# Designing a Minibinder for an Actinocorallia Anti-Sigma Factor

The target is an anti-sigma regulatory factor (Ser/Thr protein kinase) from Actinocorallia.

Target sequence: MTVGRWSRMFDGDAAELVNARRFVRDVAAGHEAGALYRAVLAMNEFATNAIQHTVSGLPGGRFVVEVERFDDSIKVGVVDFGALTCPVAADWDDESEDGRGLAMVAKLADKWGVDEVRVGRRVWAVFPDDPEEGAVAGGV

Starting binder sequence: EEEFNLFDGLFDFIYDFEEENGIRELKKEDFIKFRNAALDAMAKIASIILGDEDGIFEDIVDREEYEKIRAELDKALKKIAAELQ

Co-folded model of the target and the binder:
């Protein structure tokens, strides 16, 4: 079921997005091309939001990209470090255009969610390989 | 046999250290300096102990690896906190 889980930390700079996209492609290269494309797109949107709207985008800030591979799906996530205990995060404006991109990712994903990690938040989404051909073994 | 999600465990550890040592009660600039240095130390220590040259970390590690990384991170956090005096 779970093949593996990999993470990489990136500087919170838009210039790093090309490296983050490459990381997802490299780790999940064995998956169906449509699923991989959607996973890269979702990761890029999540990372863009981390850079634009959290302390991860301030000087010295970082974000983490997480890729979990299953036999027939990809889960991508981004952890940002705009912890709610930071006063700057309380003043963060989240009414930007980025809500439209996240809504689009939510429509493309099989599942998505937000987890609190103690130092920030994780936004994640799951993309099946060929959703019409899920199981290989035949109880169904 | 026993498996650990490396970053989830280390995130919890950093948070607990910050709480126990009053790091989140520092002025904003010093808190941010600590958190960034802690995350950098976490990534560097994990890379060294896991033998990963490219900064790509397998997040599922065994207990022995996790405990080694955590022990080294604890030393680093204490040093970082002391330097913020």
């Amino acid at each position: 079921m779970t093949v593996g889980r990999w993470s990489r930390m990136f500087d919170g700079d838009a210039a790093e997005l090309v490296n983050a996209r490459r990381f997802v492609r490299d780790v999940a290269a064995g998956h169906e091309a449509g699923a991989l494309y959607r996973a890269v797109l979702a990761m890029n949107e999540f990372a863009t939001n981390a850079i634009q709207h959290t302390v991860s985008g301030l000087p010295g800030g970082r974000f983490v990209v997480e890729v979990e591979r299953f036999d027939d799906s990809i889960k991508v996530g981004v952890v940002d470090f705009g912890a709610l205990t930071c006063p700057v995060a309380a003043d963060w404006d989240d009414e930007s255009e980025d809500g439209r991109g996240l809504a689009m990712v939510a429509k493309l994903a099989d599942k998505w969610g937000v987890d609190e990690v103690r130092v920030g938040r994780r936004v994640w989404a799951v993309f099946p390989d060929d959703p019409e051909e899920g199981a290989v073994a035949g109880g169904v | 046999e026993e498996e650990f999600n490396l970053f989830d465990g280390l995130f919890d550890f950093i948070y607990d250290f910050e709480e126990e040592n009053g790091i989140r009660e520092l002025k904003k600039e010093d808190f941010i300096k600590f958190r960034n240095a802690a995350l950098d130390a976490m990534a560097k220590i994990a890379s060294i102990i896991l033998g990963d040259e490219d900064g790509i970390f397998e997040d599922i590690v065994d207990r022995e690896e996790y405990e080694k990384i955590r022990a080294e991170l604890d030393k680093a956090l204490k040093k970082i906190a002391a330097e913020l005096q």

All structures and binding outcomes here are predicted by computation, and none is measured.

## Step 1: F11Y and N36F

With F11Y in helix 1 and N36F in helix 2, the design is a far better predicted binder and becomes the parent for the next step. Y11 keeps the phenylalanine's hydrophobic contacts with target V79, F81, V117 and V119. F36 trades a hydrogen bond to the target's G60 backbone for broader packing across V55, G60 and G61. Glycines leave the backbone accessible to a flat ring, which may explain the gain, although either mutation could contribute.

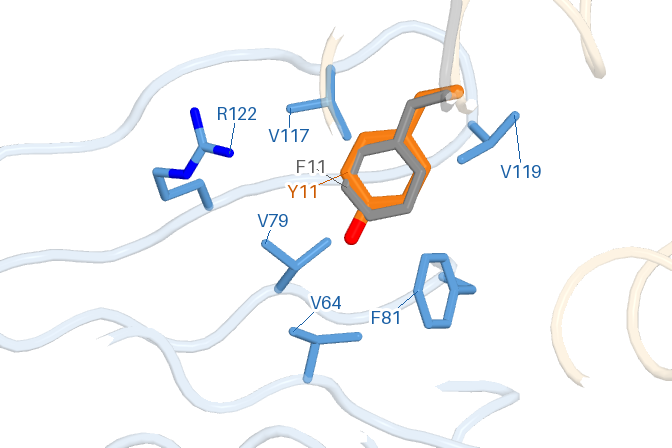
F11Y among target V79, F81, V117 and V119, with the old side chain gray, the new one orange and target residues blue. Each close-up shows one of several predicted models, with close polar atoms joined by dashes; the description keeps to bonds found in a majority of the models.

## Step 2: Y11I and D12Q

The mutations Y11I and D12Q rank the design far lower, and the parent stays. Of the tyrosine's target partners, I11 retains only V119, probably because it is too short to span the patch. Q12 replaces a salt bridge to target R118 with a hydrogen bond and packing, so the lost charge may also matter.

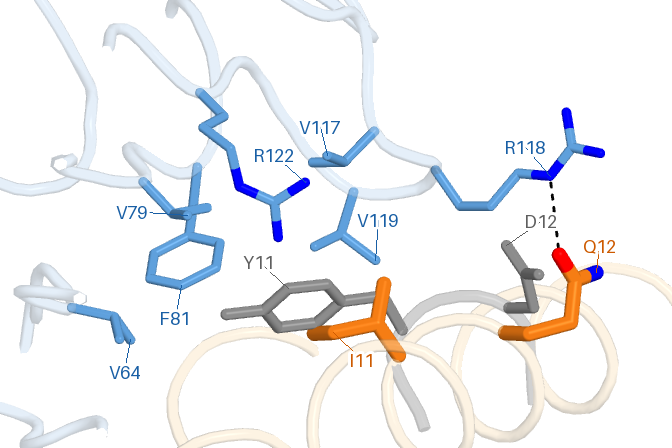
Y11I and D12Q near target V79, F81, R118 and V119.

## Step 3: F36P and D59F

Combining F36P with D59F gives a far poorer predicted binder, which is set aside. P36 only grazes target G60, and proline may also distort helix 2. In the binder's loop, F59 still lies against the target strand but loses the aspartate's salt bridge and backbone hydrogen bond to R5, along with its hydrogen bond to S7. Either site could account for the drop.

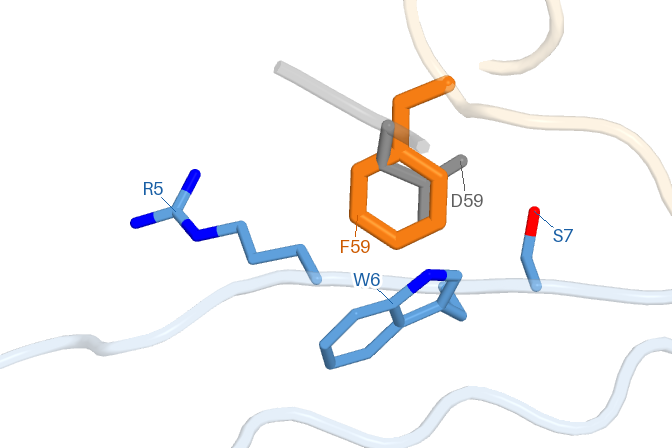
D59F beside target R5, W6 and S7.

## Step 4: Y11D and M42Y

The variant with Y11D and M42Y is far less likely to bind, by the model, and is not kept. D11 hydrogen-bonds to the target backbone at R118 and V119 but leaves V79 and F81. Y42 meets target M9 more fully than methionine does. These new contacts apparently cannot repay the cost of replacing a ring with a charge on a hydrophobic surface.

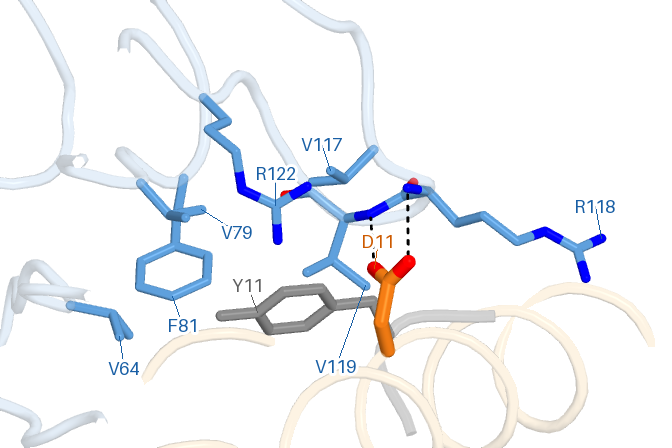
Y11D with target V79, F81, R118 and V119.

## Step 5: N5T, L39V and E58L

Together, N5T, L39V and E58L rank about level with the parent, which is retained. T5 exchanges a hydrogen bond to target R5 for packing. V39 on helix 2 still reaches target M9 and F81, and L58 in the loop rests against target W6 as glutamate does. Each position keeps its partners, consistent with the lack of change.

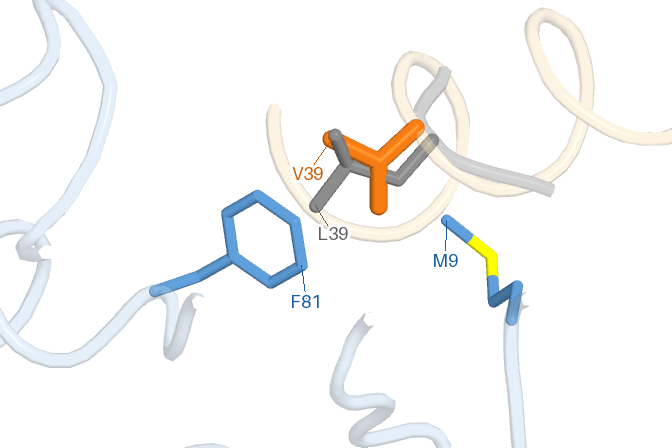
L39V next to target M9 and F81.

## Step 6: F36R and G55H

Introducing F36R and G55H makes a far poorer predicted binder, so neither is kept. R36 hydrogen-bonds to the target's P59 backbone and still touches G60, but gives up V55 and G61. Binder loop position 55 only brushes target S7 and R8, before and after. Loss of the ring at 36 is therefore the likelier cause.

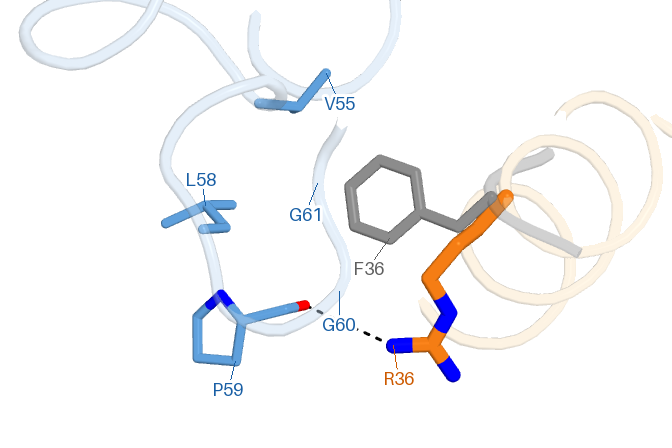
F36R with target V55, P59, G60 and G61.

## Step 7: D12F and F36L

The design carrying D12F and F36L ranks lower and is dropped. F12 lies against target R118 but cannot form a salt bridge, and binder D16 loses its own bridge to that arginine. L36 merely skims the target loop around G60, suggesting that a hydrophobic side chain also needs breadth to cover this surface.

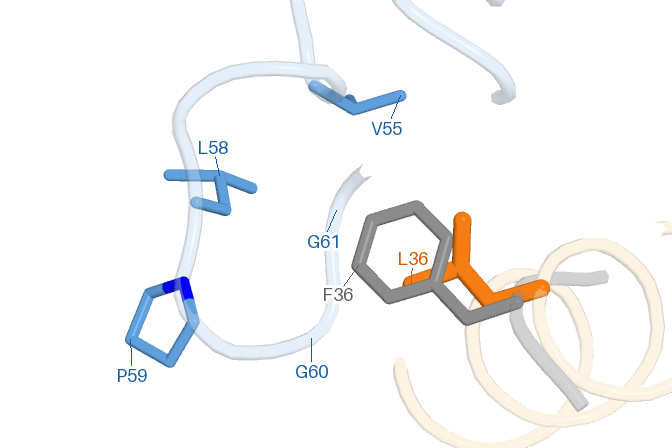
F36L near target V55, L58, G60 and G61.

## Step 8: Y15A, K28R and D52V

With Y15A, K28R and D52V, the design is more likely to bind, by the model, and becomes the parent. A15 on helix 1 still touches target R118, which gains a salt bridge to binder E19 and loses one to D12. Removing the bulky ring may let that arginine shift. R28 on helix 2 only grazes target V55, and loop residue V52 has no steady target contact, so the credit cannot be assigned.

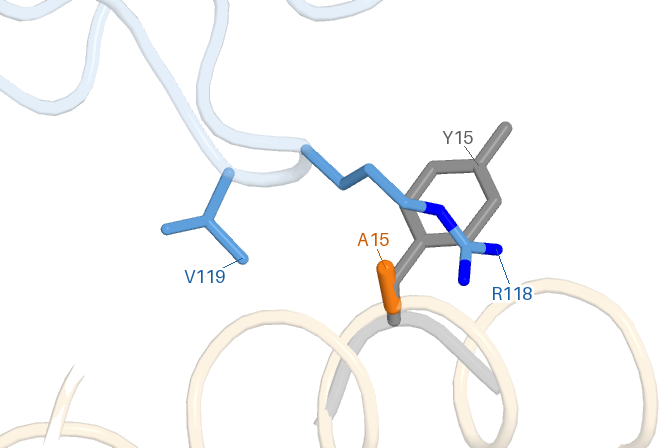
Y15A beside target R118 and V119.

## Step 9: D54E and I56W

The loop mutations D54E and I56W yield a far poorer predicted binder and are discarded. The parent's I56 nestles among target W6, R8 and F23, whereas W56 contacts V27 instead, probably because it is too large for the original site. E54 gives up only a glancing contact with target R8.

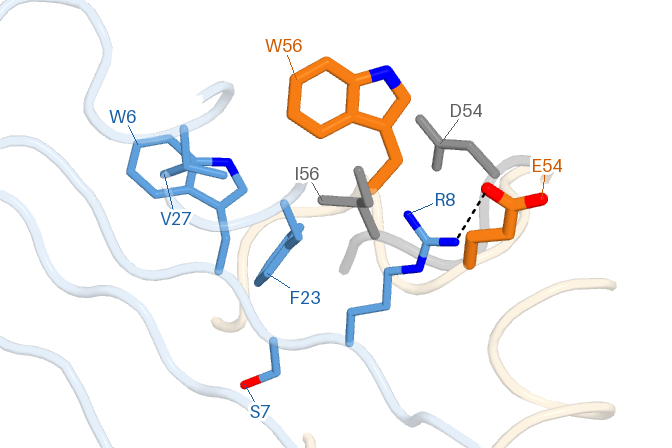
I56W and D54E with target W6, R8, F23 and V27.

## Step 10: A15E and F36A

After A15E and F36A, the design ranks far lower, and the parent stands. The model cannot place this variant reliably, so only the old contacts offer clues. Alanine removes the ring that covers target V55, L58, G60 and G61, a plausible cause. The effect of glutamate near target R118 is unknown.

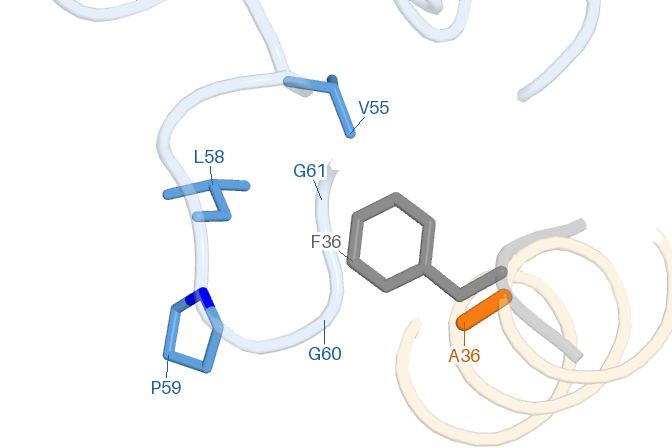
F36A with target V55, L58, G60 and G61.

## Step 11: F7Y and L39V

Pairing F7Y with L39V makes binding less likely, by the model, and the pair is not kept. Y7 on helix 1 retains target S7 and V64, V39 retains F81, and both add M9. Elsewhere, binder I56 and D59 lose their packing with target W6. Because L39V is tolerated in step 5, suspicion falls on the added hydroxyl, which may shift how the binder sits.

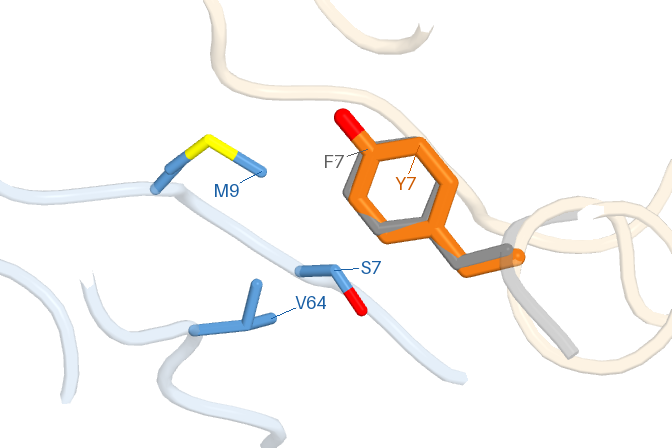
F7Y among target S7, M9 and V64.

## Step 12: R35F, D40E and I56V

The combination of R35F, D40E and I56V is a far poorer predicted binder and is set aside. No dependable bound structure emerges. In the parent, R35 on helix 2 hydrogen-bonds to the target's V119 backbone, D40 pairs with target R62, and I56 sits beside target F23. Phenylalanine's side chain cannot donate that hydrogen bond, but the longer acid or smaller valine could also be responsible.

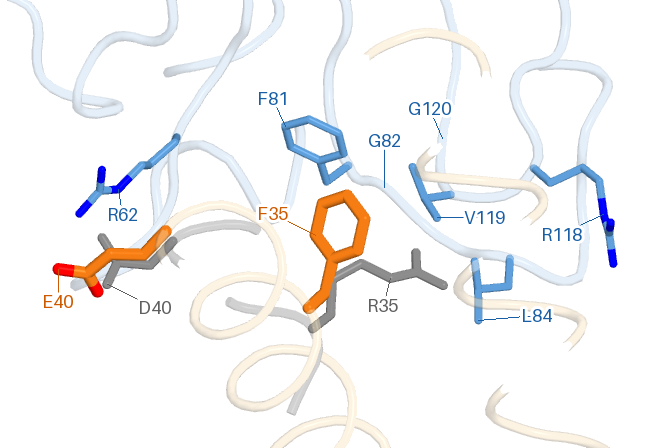
R35F and D40E, laid onto the parent's pose, near target R62, F81 and V119.

## Step 13: N5Q and Y11D

With N5Q and Y11D, the variant ranks far lower and is dropped. Q5 gains a hydrogen bond to target R5. D11 again bonds to the target backbone, this time losing V79, F81 and V117. A similar outcome in step 4, with a different companion mutation, points to Y11D as the main liability.

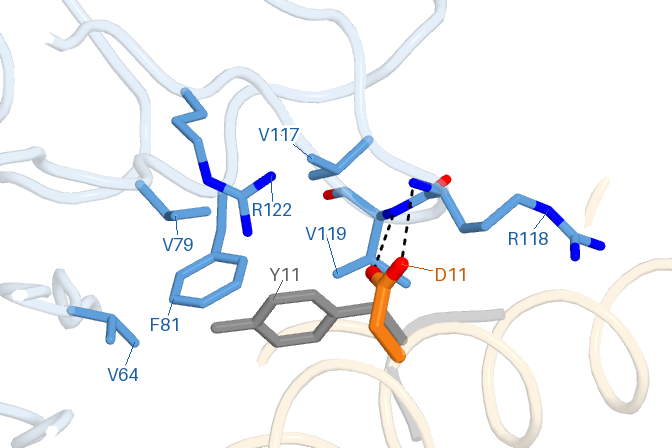
Y11D near target V79, F81, V117, R118 and V119.

## Step 14: Y11Q, F36L and D40F

The mutations Y11Q, F36L and D40F leave the design far less likely to bind, by the model, and none is kept. Its position on the target is too uncertain to read contacts from. The parent's rings at 11 and 36 disappear along with the charge that pairs with target R62, so several losses may add up.

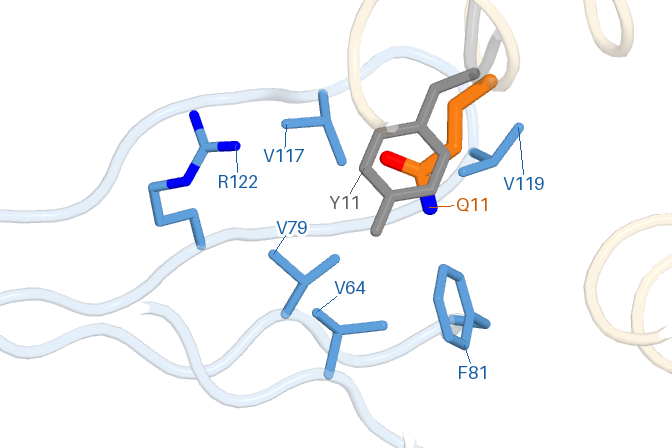
Y11Q, laid onto the parent's pose, with target V79, F81, V117 and V119.

## Step 15: R35I, D40N and D54G

Making R35I, D40N and D54G gives a poorer predicted binder, so the parent remains. I35 loses the hydrogen bond to target V119 and scarcely reaches that residue. N40 holds target R62 by a hydrogen bond in place of a salt bridge. Binder position 54 stays peripheral, making the helix 2 mutations the more plausible causes.

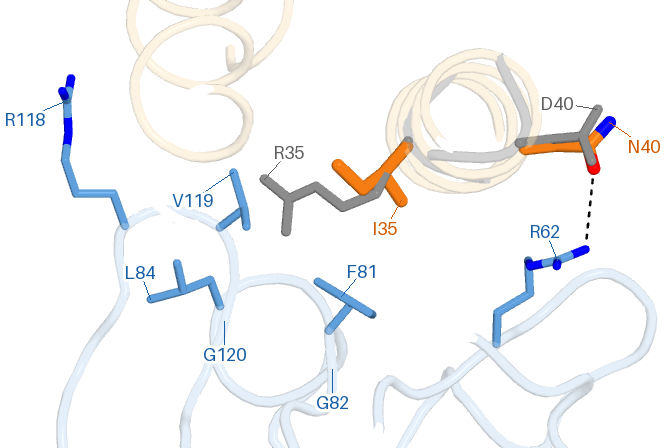
R35I and D40N near target R62, F81 and V119.

## Step 16: E3R, Y11F and V52S

The variant with E3R, Y11F and V52S ranks lower and is not adopted. F11 touches the same target residues as Y11, and binder loop positions 3 and 52 have no steady target contact in either form. Contacts at the mutated sites do not explain the result. The tyrosine hydroxyl may matter, but so may indirect effects, since binder D8 loses a salt bridge to target R5.

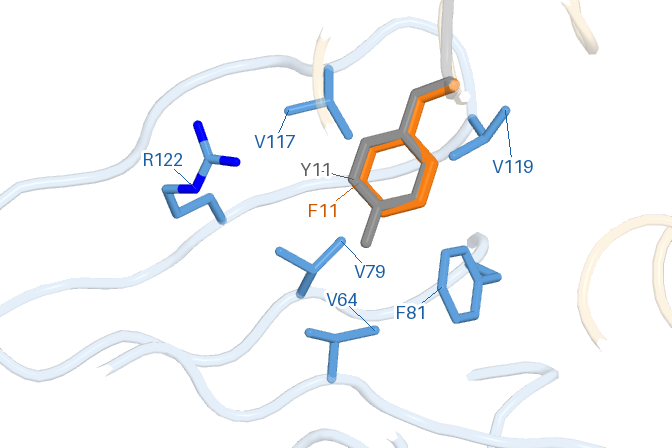
Y11F among target V79, F81, V117 and V119.

## Step 17: R35Q and F57Q

Together, R35Q and F57Q produce a far poorer predicted binder and are discarded. The shorter Q35 loses arginine's hydrogen bond to the target's V119 backbone. Q57 keeps its backbone pairing with target S7. The lost reach at 35 is one likely cause, though removing the ring at 57 could also unsettle the binder's loop.

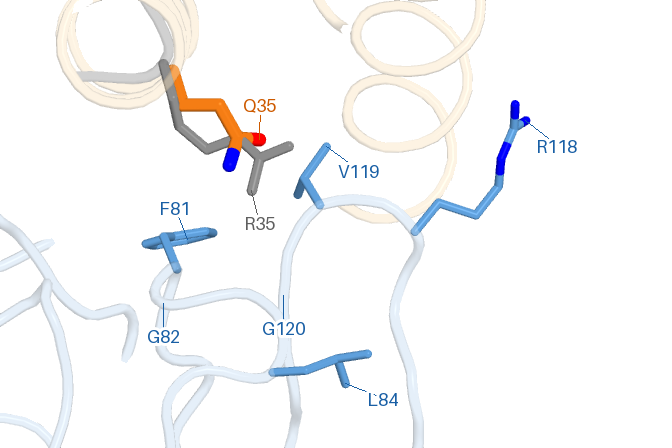
R35Q beside target F81, G82 and V119.

## Step 18: N5D and A43D

With N5D and A43D, the design ranks higher, and both mutations are kept. D5 turns a faint contact with target R5 into a salt bridge. D43 on helix 2 preserves alanine's contact with target M9 and joins binder D40 in pairing with target R62. Both acids complement target arginines, so either or both may supply the gain.

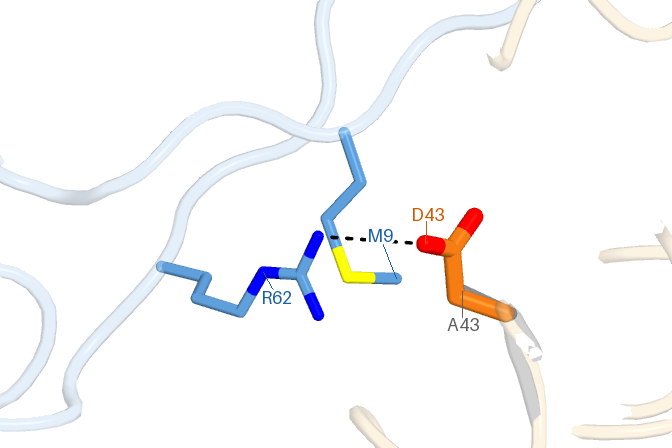
A43D next to target M9 and R62.

## The final design

The best design comes from step 18 and is a far better predicted binder than the start. It carries N5D, F11Y, Y15A, K28R, N36F, A43D and D52V.

Final binder sequence: EEEFDLFDGLYDFIADFEEENGIRELKREDFIKFRFAALDAMDKIASIILGVEDGIFEDIVDREEYEKIRAELDKALKKIAAELQ

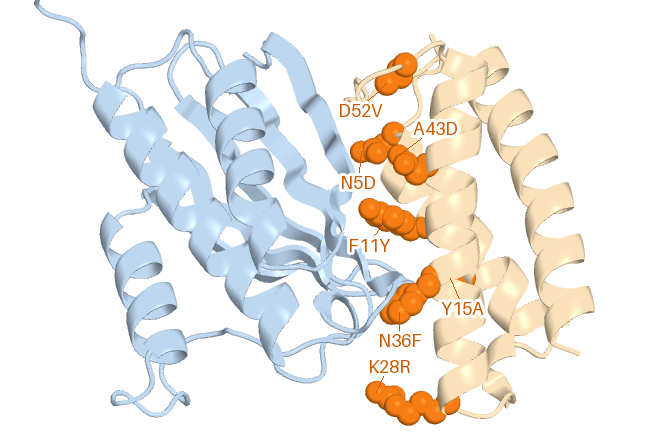
The final complex, with the target pale blue, the binder pale orange and side chains that differ from the start as orange spheres.

## What this target wants from a binder

The predictions favor aromatic rings at binder positions 11 and 36: tyrosine against target V79, F81, V117 and V119, and phenylalanine across target V55, L58, G60 and G61. Binder F7 and L39 add hydrophobic packing, while I56 fits among target W6, R8 and F23.

Around these contacts, the model favors acids facing target arginines: binder D5 and D59 at R5, D8 at R122, D16 and E19 at R118, and D40 and D43 at R62. Binder R35 supplies a long hydrogen-bond donor to the target backbone, and the binder backbone at 57 and 59 pairs with the target strand at S7 and R5.

The predictions argue against non-aromatic residues at binder positions 11 and 36, tyrosine at 7, tryptophan at 56, replacing R35, and removing the charge at 40 or 59. Because every step combines mutations, these preferences are inferences, best supported at the repeatedly varied positions 11, 35 and 36.